Q: The target is the toxin HicA: MIKVSALGSRNRKTFDDVMTEPPKSGIKWDDVVALIKAVGGTIKNNNGSRRKFQIGTTKFSTHEPHPKNVMDKGAVAGLKEWFVNCVGVDYE

The starting design is a 91-residue minibinder: SLLAGLSPEKAAAIEQIIIADQYRFYGYYEEYMKPAAKAVKKAVKKMGLGKKEQKYERPKIYYLLFKEKSKEVRAKLDPQRDREIAAVLAA

The predicted pose of the binder on its target:
């Protein structure tokens, strides 16, 4: 569960960017990693650019962007779905 | 745990299937969610809120709509993903 009220200002901005409609361009990988860690999640490096986020018992597989550190819109949309449907979001 | 005890080759193949499935979800997103986003904006305007309150309320209302609509998309995509994974496990 991501408690929105518990996020610091930088992580709240990143969260709001991920939740933006339509999927937002320019979201930086390092900012997303910081958000995942802030909500108690972990990041695992797999072979190559593959990465796996975990929050509680649920996991999200993705590619770290290269050479730029900006996530593509497909990855952002997938991350949003994972937040909404697997992790859970609490706006209160 | 699904990947536990699998060969590196099978684990990698399943991970690629999962990532490809996430991108298929994005493809359906363009089809379903653009019209939904327009509808949410219109509905929020009809609530009679000021512009600042509308900006705050739109993400909440869209979150609820996205949650409902994403279940419909998953009902279409999950069977394909599950068949692809089963084929790797059976190989």
């Amino acid at each position: 569960m991501i408690k929105v009220s518990a996020l610091g200002s930088r992580n709240r901005k990143t969260f709001d960017d991920v939740m933006t409609e339509p999927p937002k361009s320019g979201i930086k990988w390092d900012d997303v990693v910081a958000l995942i860690k802030a909500v108690g999640g972990t990041i695992k490096n797999n072979n190559g650019s593959r990465r796996k986020f975990q929050i509680g018992t649920t996991k999200f597989s993705t590619h770290e962007p290269h050479p730029k550190n900006v996530m593509d819109k497909g990855a952002v949309a997938g991350l949003k779905e994972w937040f909404v449907n697997c992790v859970g979001v609490d706006y209160e | 745990s699904l990947l536990a005890g699998l060969s590196p080759e099978k684990a990698a193949a399943i991970e690629q299937i999962i990532i490809a499935d996430q991108y298929r979800f994005y493809g359906y997103y363009e089809e379903y969610m653009k019209p939904a986003a327009k509808a949410v904006k219109k509905a929020v305007k009809k609530m009679g809120l000021g512009k600042k309150e509308q900006k705050y309320e739109r993400p909440k209302i869209y979150y609820l709509l996205f949650k409902e609509k994403s279940k419909e998309v998953r009902a279409k995509l999950d069977p394909q993903r599950d068949r692809e994974i089963a084929a790797v496990l059976a190989a």

How does it sit on the target?

A: All structures and binding outcomes here come from computation, not measurement. Two binder helices make the contacts. On the first, Glu15 pairs with HicA's Arg50, Ile19 and Gln22 lie along a target strand, and Tyr23, Phe25 and Tyr26 meet a target helix. On the second, Tyr63, Phe66 and Lys67 gather around HicA's Val84, while Ser70 and Arg74 add polar contacts.

Q: What does Ser70 to Ala do to the binder?

A: It is predicted to bind far worse. Serine hydrogen-bonds to HicA's Asn85, and alanine lacks the hydroxyl to do so. The variant cannot be placed reliably, so blaming that bond is an inference.

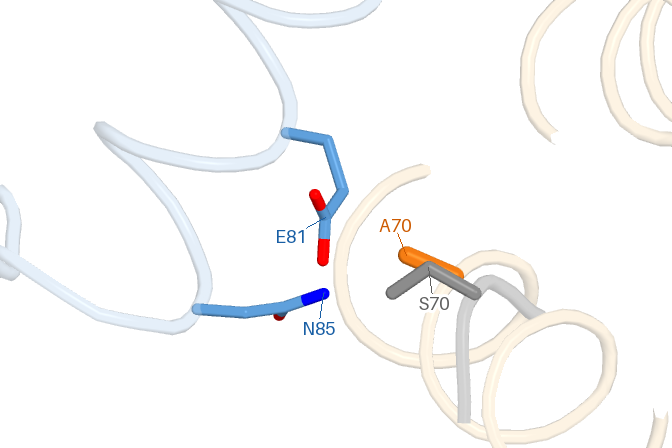
Ser70 to Ala near HicA's Glu81 and Asn85, with the old side chain gray, the new one orange and target residues blue. Only one of the repeated predictions is pictured each time, with dashes for its possible hydrogen bonds; some don't hold up in repeat predictions, and the text doesn't count them.

Q: And Tyr62 to His?

A: This variant is predicted to bind about the same. Either ring reaches from the second helix to HicA's Glu21, suggesting that the smaller one suffices. Tyrosine stays.

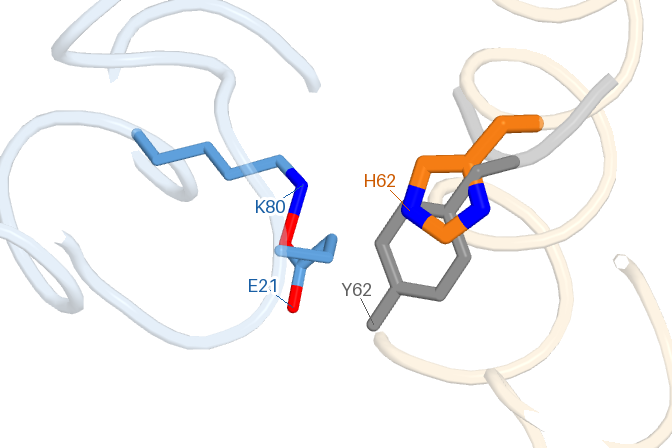
Tyr62 to His near HicA's Glu21 and Lys80.

Q: What about Lys67 to Leu?

A: A weaker binder is expected. Lysine rests against HicA's Val84, and with leucine no dependable pose emerges. A branched side chain may fit less well than a long, flexible one, even beside a hydrophobic partner.

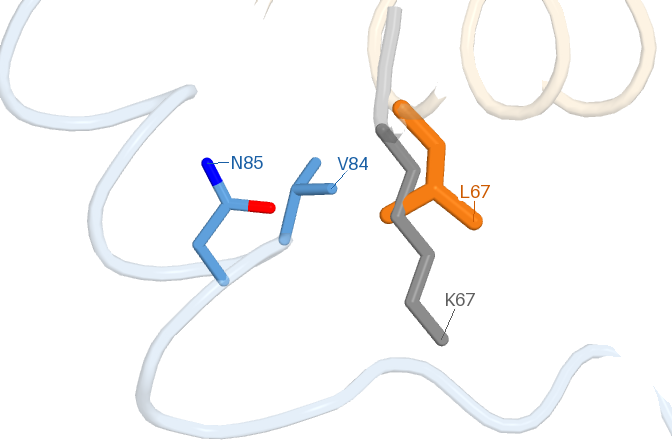
Lys67 to Leu near HicA's Val84 and Asn85.

Q: How does Tyr26 to Trp fare?

A: Predicted binding is about unchanged, so the edit is dropped. Both rings touch HicA's Pro23, Lys73, Gly74 and Ala77, so the larger finds no new partner. Elsewhere, binder Tyr63 loses its hydrogen bond to the backbone of HicA's Val89.

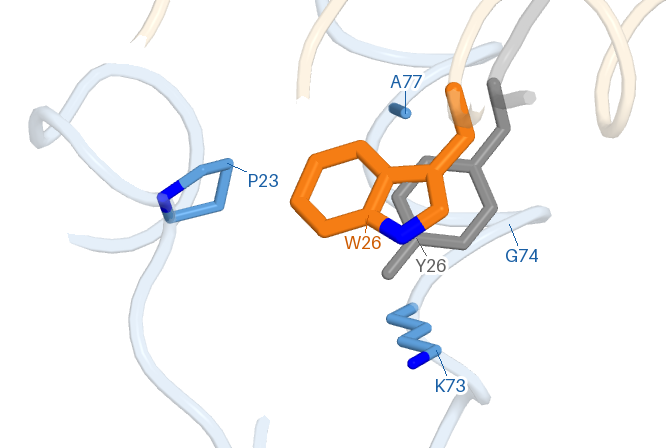
Tyr26 to Trp among HicA's Pro23, Lys73, Gly74 and Ala77.

Q: And Gln22 to Leu?

A: The design is predicted to bind worse. Glutamine lies against HicA's Phe60 and hydrogen-bonds to its Ser61 backbone. Leucine's side chain cannot make that bond, a plausible cost, though the variant's placement is uncertain.

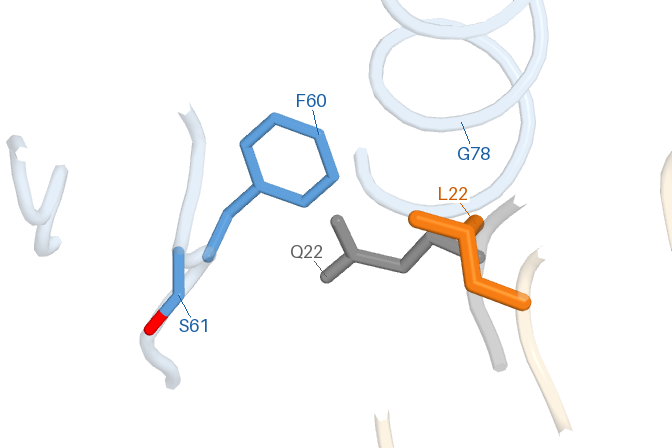
Gln22 to Leu near HicA's Phe60, Ser61 and Gly78.

Q: What comes of Ser1 to Asp?

A: It is expected to be about as strong a binder, and serine stays. At the binder's tip, a glancing contact with HicA's Lys59 becomes a salt bridge, while binder Tyr63 again loses its hydrogen bond. A charge pair on a terminal loop may be too mobile to add much.

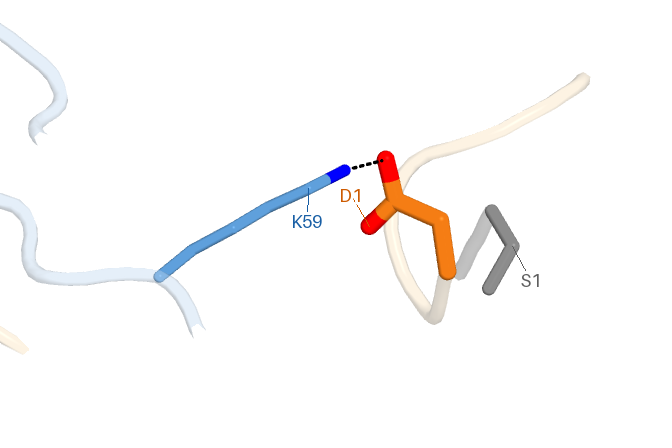
Ser1 to Asp beside HicA's Lys59.

Q: What about Glu15 to Gly?

A: This one is predicted to bind worse, with no trustworthy pose. Glutamate forms a salt bridge with HicA's Arg50 and a hydrogen bond with its Asn46. Glycine offers neither and may also loosen the first helix.

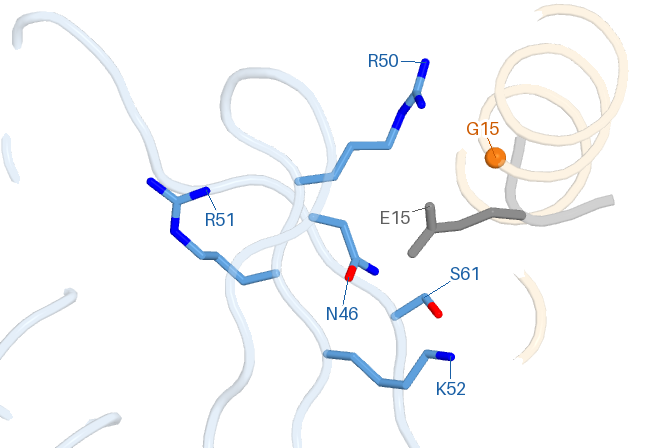
Glu15 to Gly near HicA's Asn46, Arg50 and Lys52.

Q: And Pro59 to Leu?

A: It is predicted to bind better and replaces the starting design as the running best. Proline only grazes HicA's Tyr91, whereas leucine nestles against that ring and the target's Asp16, Met19 and Thr20. It probably fills spare space, and removing proline may steady the second helix. Binder Met33, Lys55 and Tyr56 gain contacts, while Glu15 and Ile19 lose some.

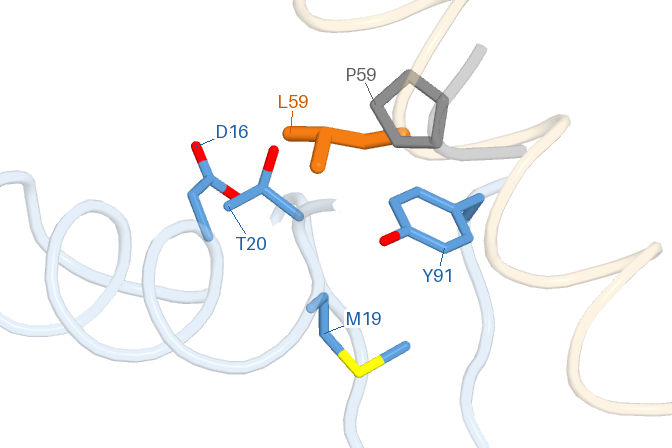
Pro59 to Leu among HicA's Asp16, Met19, Thr20 and Tyr91.

Q: With Leu59 carried forward, what does Lys60 to Asp do?

A: A much weaker binder is expected. Lysine lies against HicA's Tyr91, which aspartate scarcely reaches, and binder Tyr56 loses its hold on the target's Arg12 and Tyr91. The short side chain likely packs poorly, and HicA's nearby Glu92 may repel it.

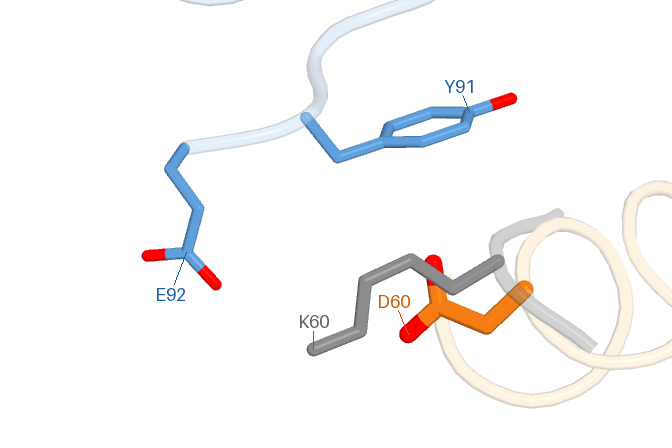
Lys60 to Asp near HicA's Tyr91 and Glu92.

Q: How about Arg74 to Lys?

A: The variant is predicted to bind worse. Both side chains form a salt bridge with HicA's Glu81, so charge alone seems insufficient. Binder Tyr63 loses its hydrogen bond, but that also happens in neutral trials, leaving the drop unexplained.

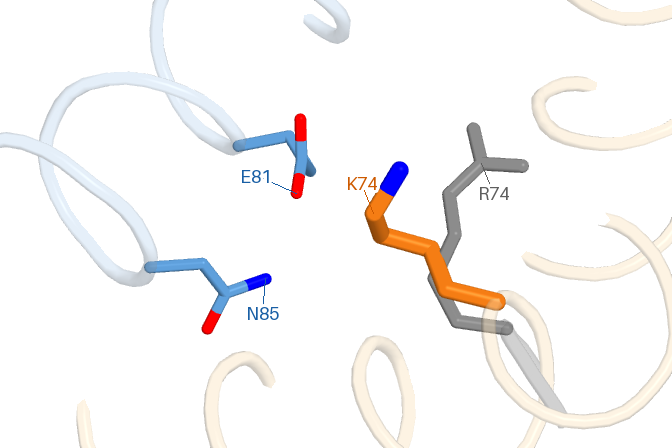
Arg74 to Lys near HicA's Glu81 and Asn85.

Q: And Phe66 to Gln?

A: It is expected to be a weaker binder. The ring spans Lys80, Glu81 and Val84 on HicA's helix. Glutamine adds a hydrogen bond to Lys80 but gives up Glu81, and contacts shift elsewhere. The new bond apparently cannot replace a broad nonpolar face.

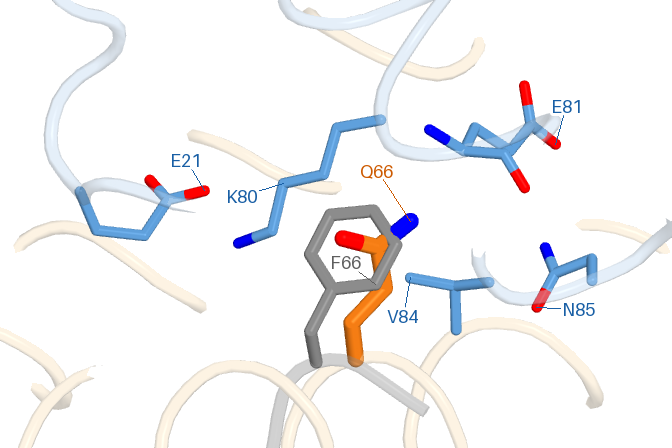
Phe66 to Gln against HicA's Lys80, Glu81 and Val84.

Q: What does Gln22 to Leu do with Leu59 present?

A: Again, the design is predicted to bind worse. Here glutamine sits against HicA's Gly78, while leucine only brushes that residue and Gly74. The running best lacks the bond to HicA's Ser61, so glutamine's shape may matter as well as its polarity.

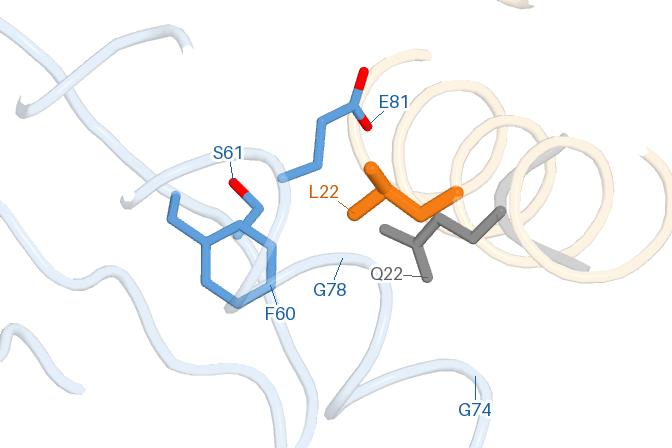
Gln22 to Leu near HicA's Phe60, Ser61, Gly74 and Gly78.

Q: What about Leu59 to Met?

A: It is predicted to bind about equally well, and leucine stays. Methionine meets the same HicA residues, Asp16, Met19, Thr20 and Tyr91, as suits a hydrophobic side chain of similar size.

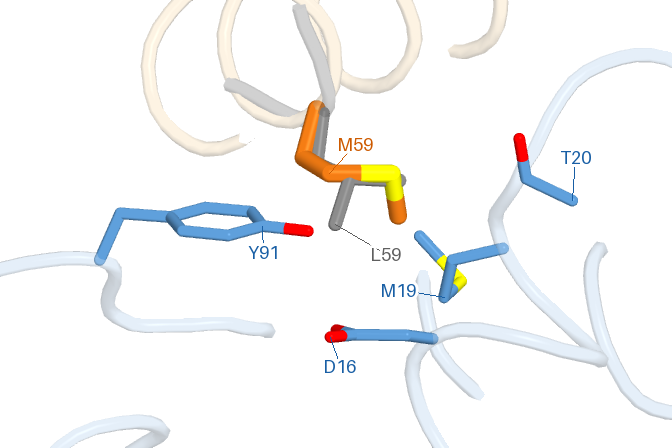
Leu59 to Met among HicA's Asp16, Met19, Thr20 and Tyr91.

Q: And Leu59 to Tyr?

A: That gives what is expected to be a weaker binder. Tyrosine keeps leucine's partners and hydrogen-bonds to HicA's Thr20, but binder Tyr56 leaves HicA's Arg12 and binder Tyr63 loses its hydrogen bond. The bulky ring may displace its neighbours.

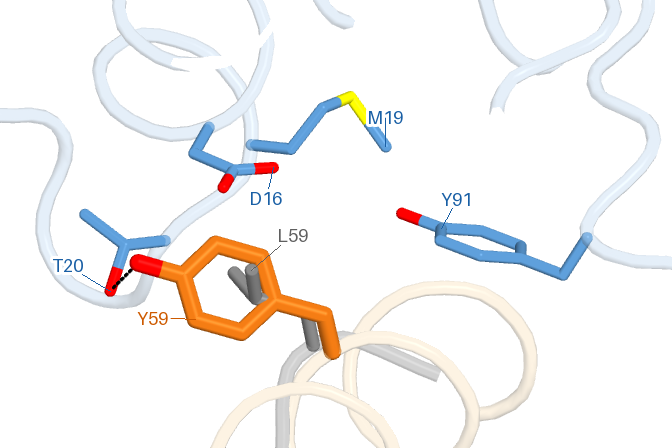
Leu59 to Tyr among HicA's Asp16, Met19, Thr20 and Tyr91.

Q: How does Lys60 to Ile fare?

A: Predicted binding holds about level, so lysine stays. Isoleucine keeps the contact with HicA's Tyr91. Taken with the aspartate trial, this suggests that the position needs hydrocarbon surface more than positive charge.

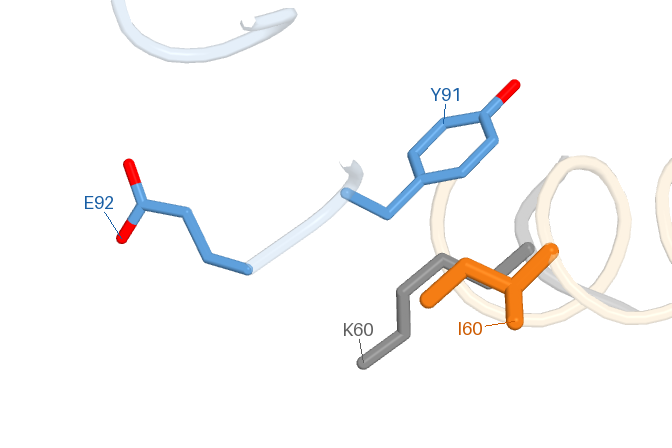
Lys60 to Ile near HicA's Tyr91 and Glu92.

Q: What about Tyr63 to Leu?

A: The design is predicted to bind far worse and has no reliable placement. Tyrosine contacts HicA's Met19, Val84, Val89 and Tyr91 and bonds to the Val89 backbone. Since that bond seems dispensable in other trials, the likelier loss is the ring's coverage of this hydrophobic patch.

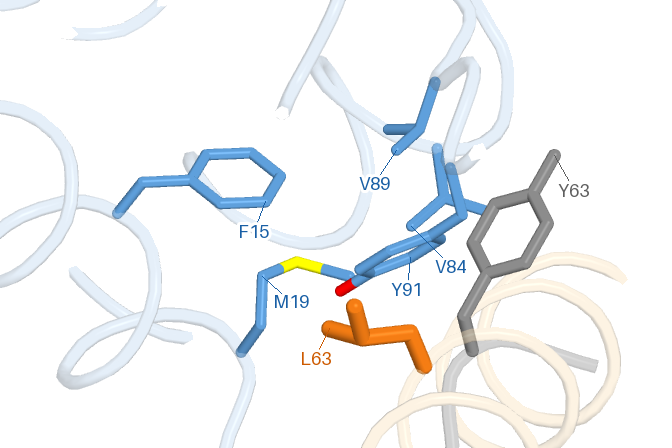
Tyr63 to Leu, overlaid on the earlier design's pose, near HicA's Phe15, Met19, Val84, Val89 and Tyr91.

Q: And Phe25 to Lys?

A: A stronger binder is expected, and it becomes the running best. Phenylalanine presses against HicA's Glu81, which lysine hardly touches. Positive charge may suit that acidic neighbour, though no salt bridge appears between them. The benefit could also be indirect: binder Glu15 gains bonds to HicA's Asn46 and Lys52, and binder Ile19 reaches HicA's Thr62, although binder Tyr29 and Lys55 lose contacts.

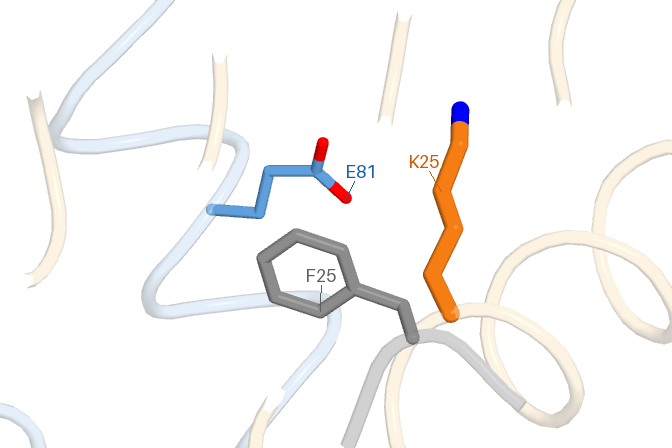
Phe25 to Lys beside HicA's Glu81.

Q: With Lys25 kept too, what does Glu9 to Ala do?

A: It is predicted to bind far worse, with no convincing pose. Glu9, on the first helix, has no consistent contact with HicA, so the contacts do not explain this result.

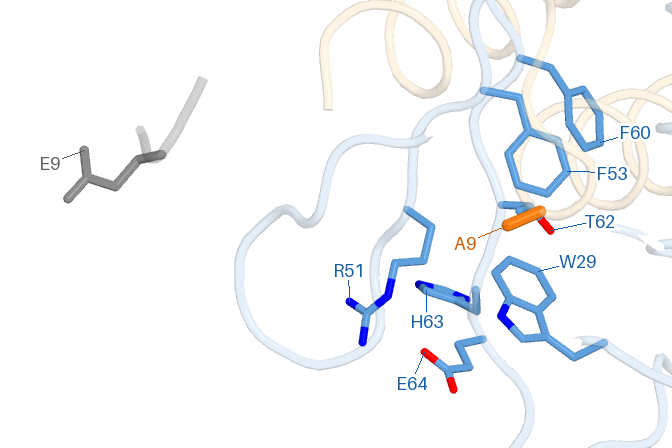
Glu9 to Ala, overlaid on the earlier design's pose, with HicA residues including Trp29, Arg51, Phe53 and Glu64.

Q: Which design is best overall?

A: The one carrying Pro59 to Leu and Phe25 to Lys. It is predicted to bind far better than the start, with a confidently modelled interface.

Its sequence is: SLLAGLSPEKAAAIEQIIIADQYRKYGYYEEYMKPAAKAVKKAVKKMGLGKKEQKYERLKIYYLLFKEKSKEVRAKLDPQRDREIAAVLAA

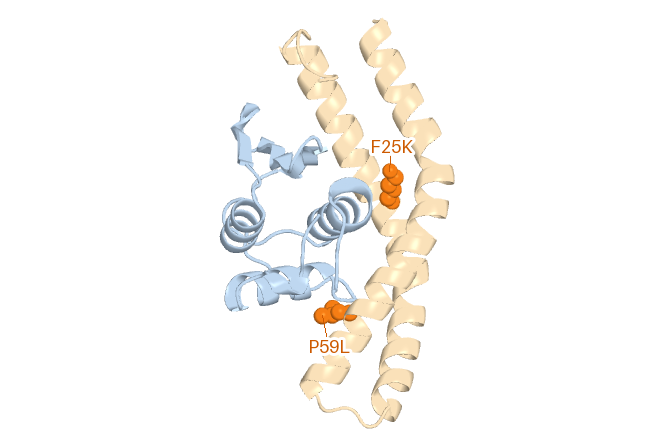
The final complex, with HicA pale blue, the binder pale orange, and the changed side chains Lys25 and Leu59 as orange spheres.

Q: What does HicA want from a binder?

A: The predictions favor a second helix that covers the target's Met19, Val84, Val89 and Tyr91. That means aromatic rings at binder positions 63 and 66, leucine or methionine at 59, and lysine or isoleucine at 60. Around this core they favor keeping binder Glu15 for HicA's Arg50, Ser70 for its Asn85 and Arg74 for its Glu81. Binder Gln22, Lys67 and, for unclear reasons, Glu9 also look worth keeping, and lysine is preferred to phenylalanine at 25.

They disfavor proline or tyrosine at 59, aspartate at 60, glutamine at 66, lysine at 74, and leucine at 22, 63 or 67. They also caution against trimming the polar anchors, or giving up a close fit for one extra hydrogen bond.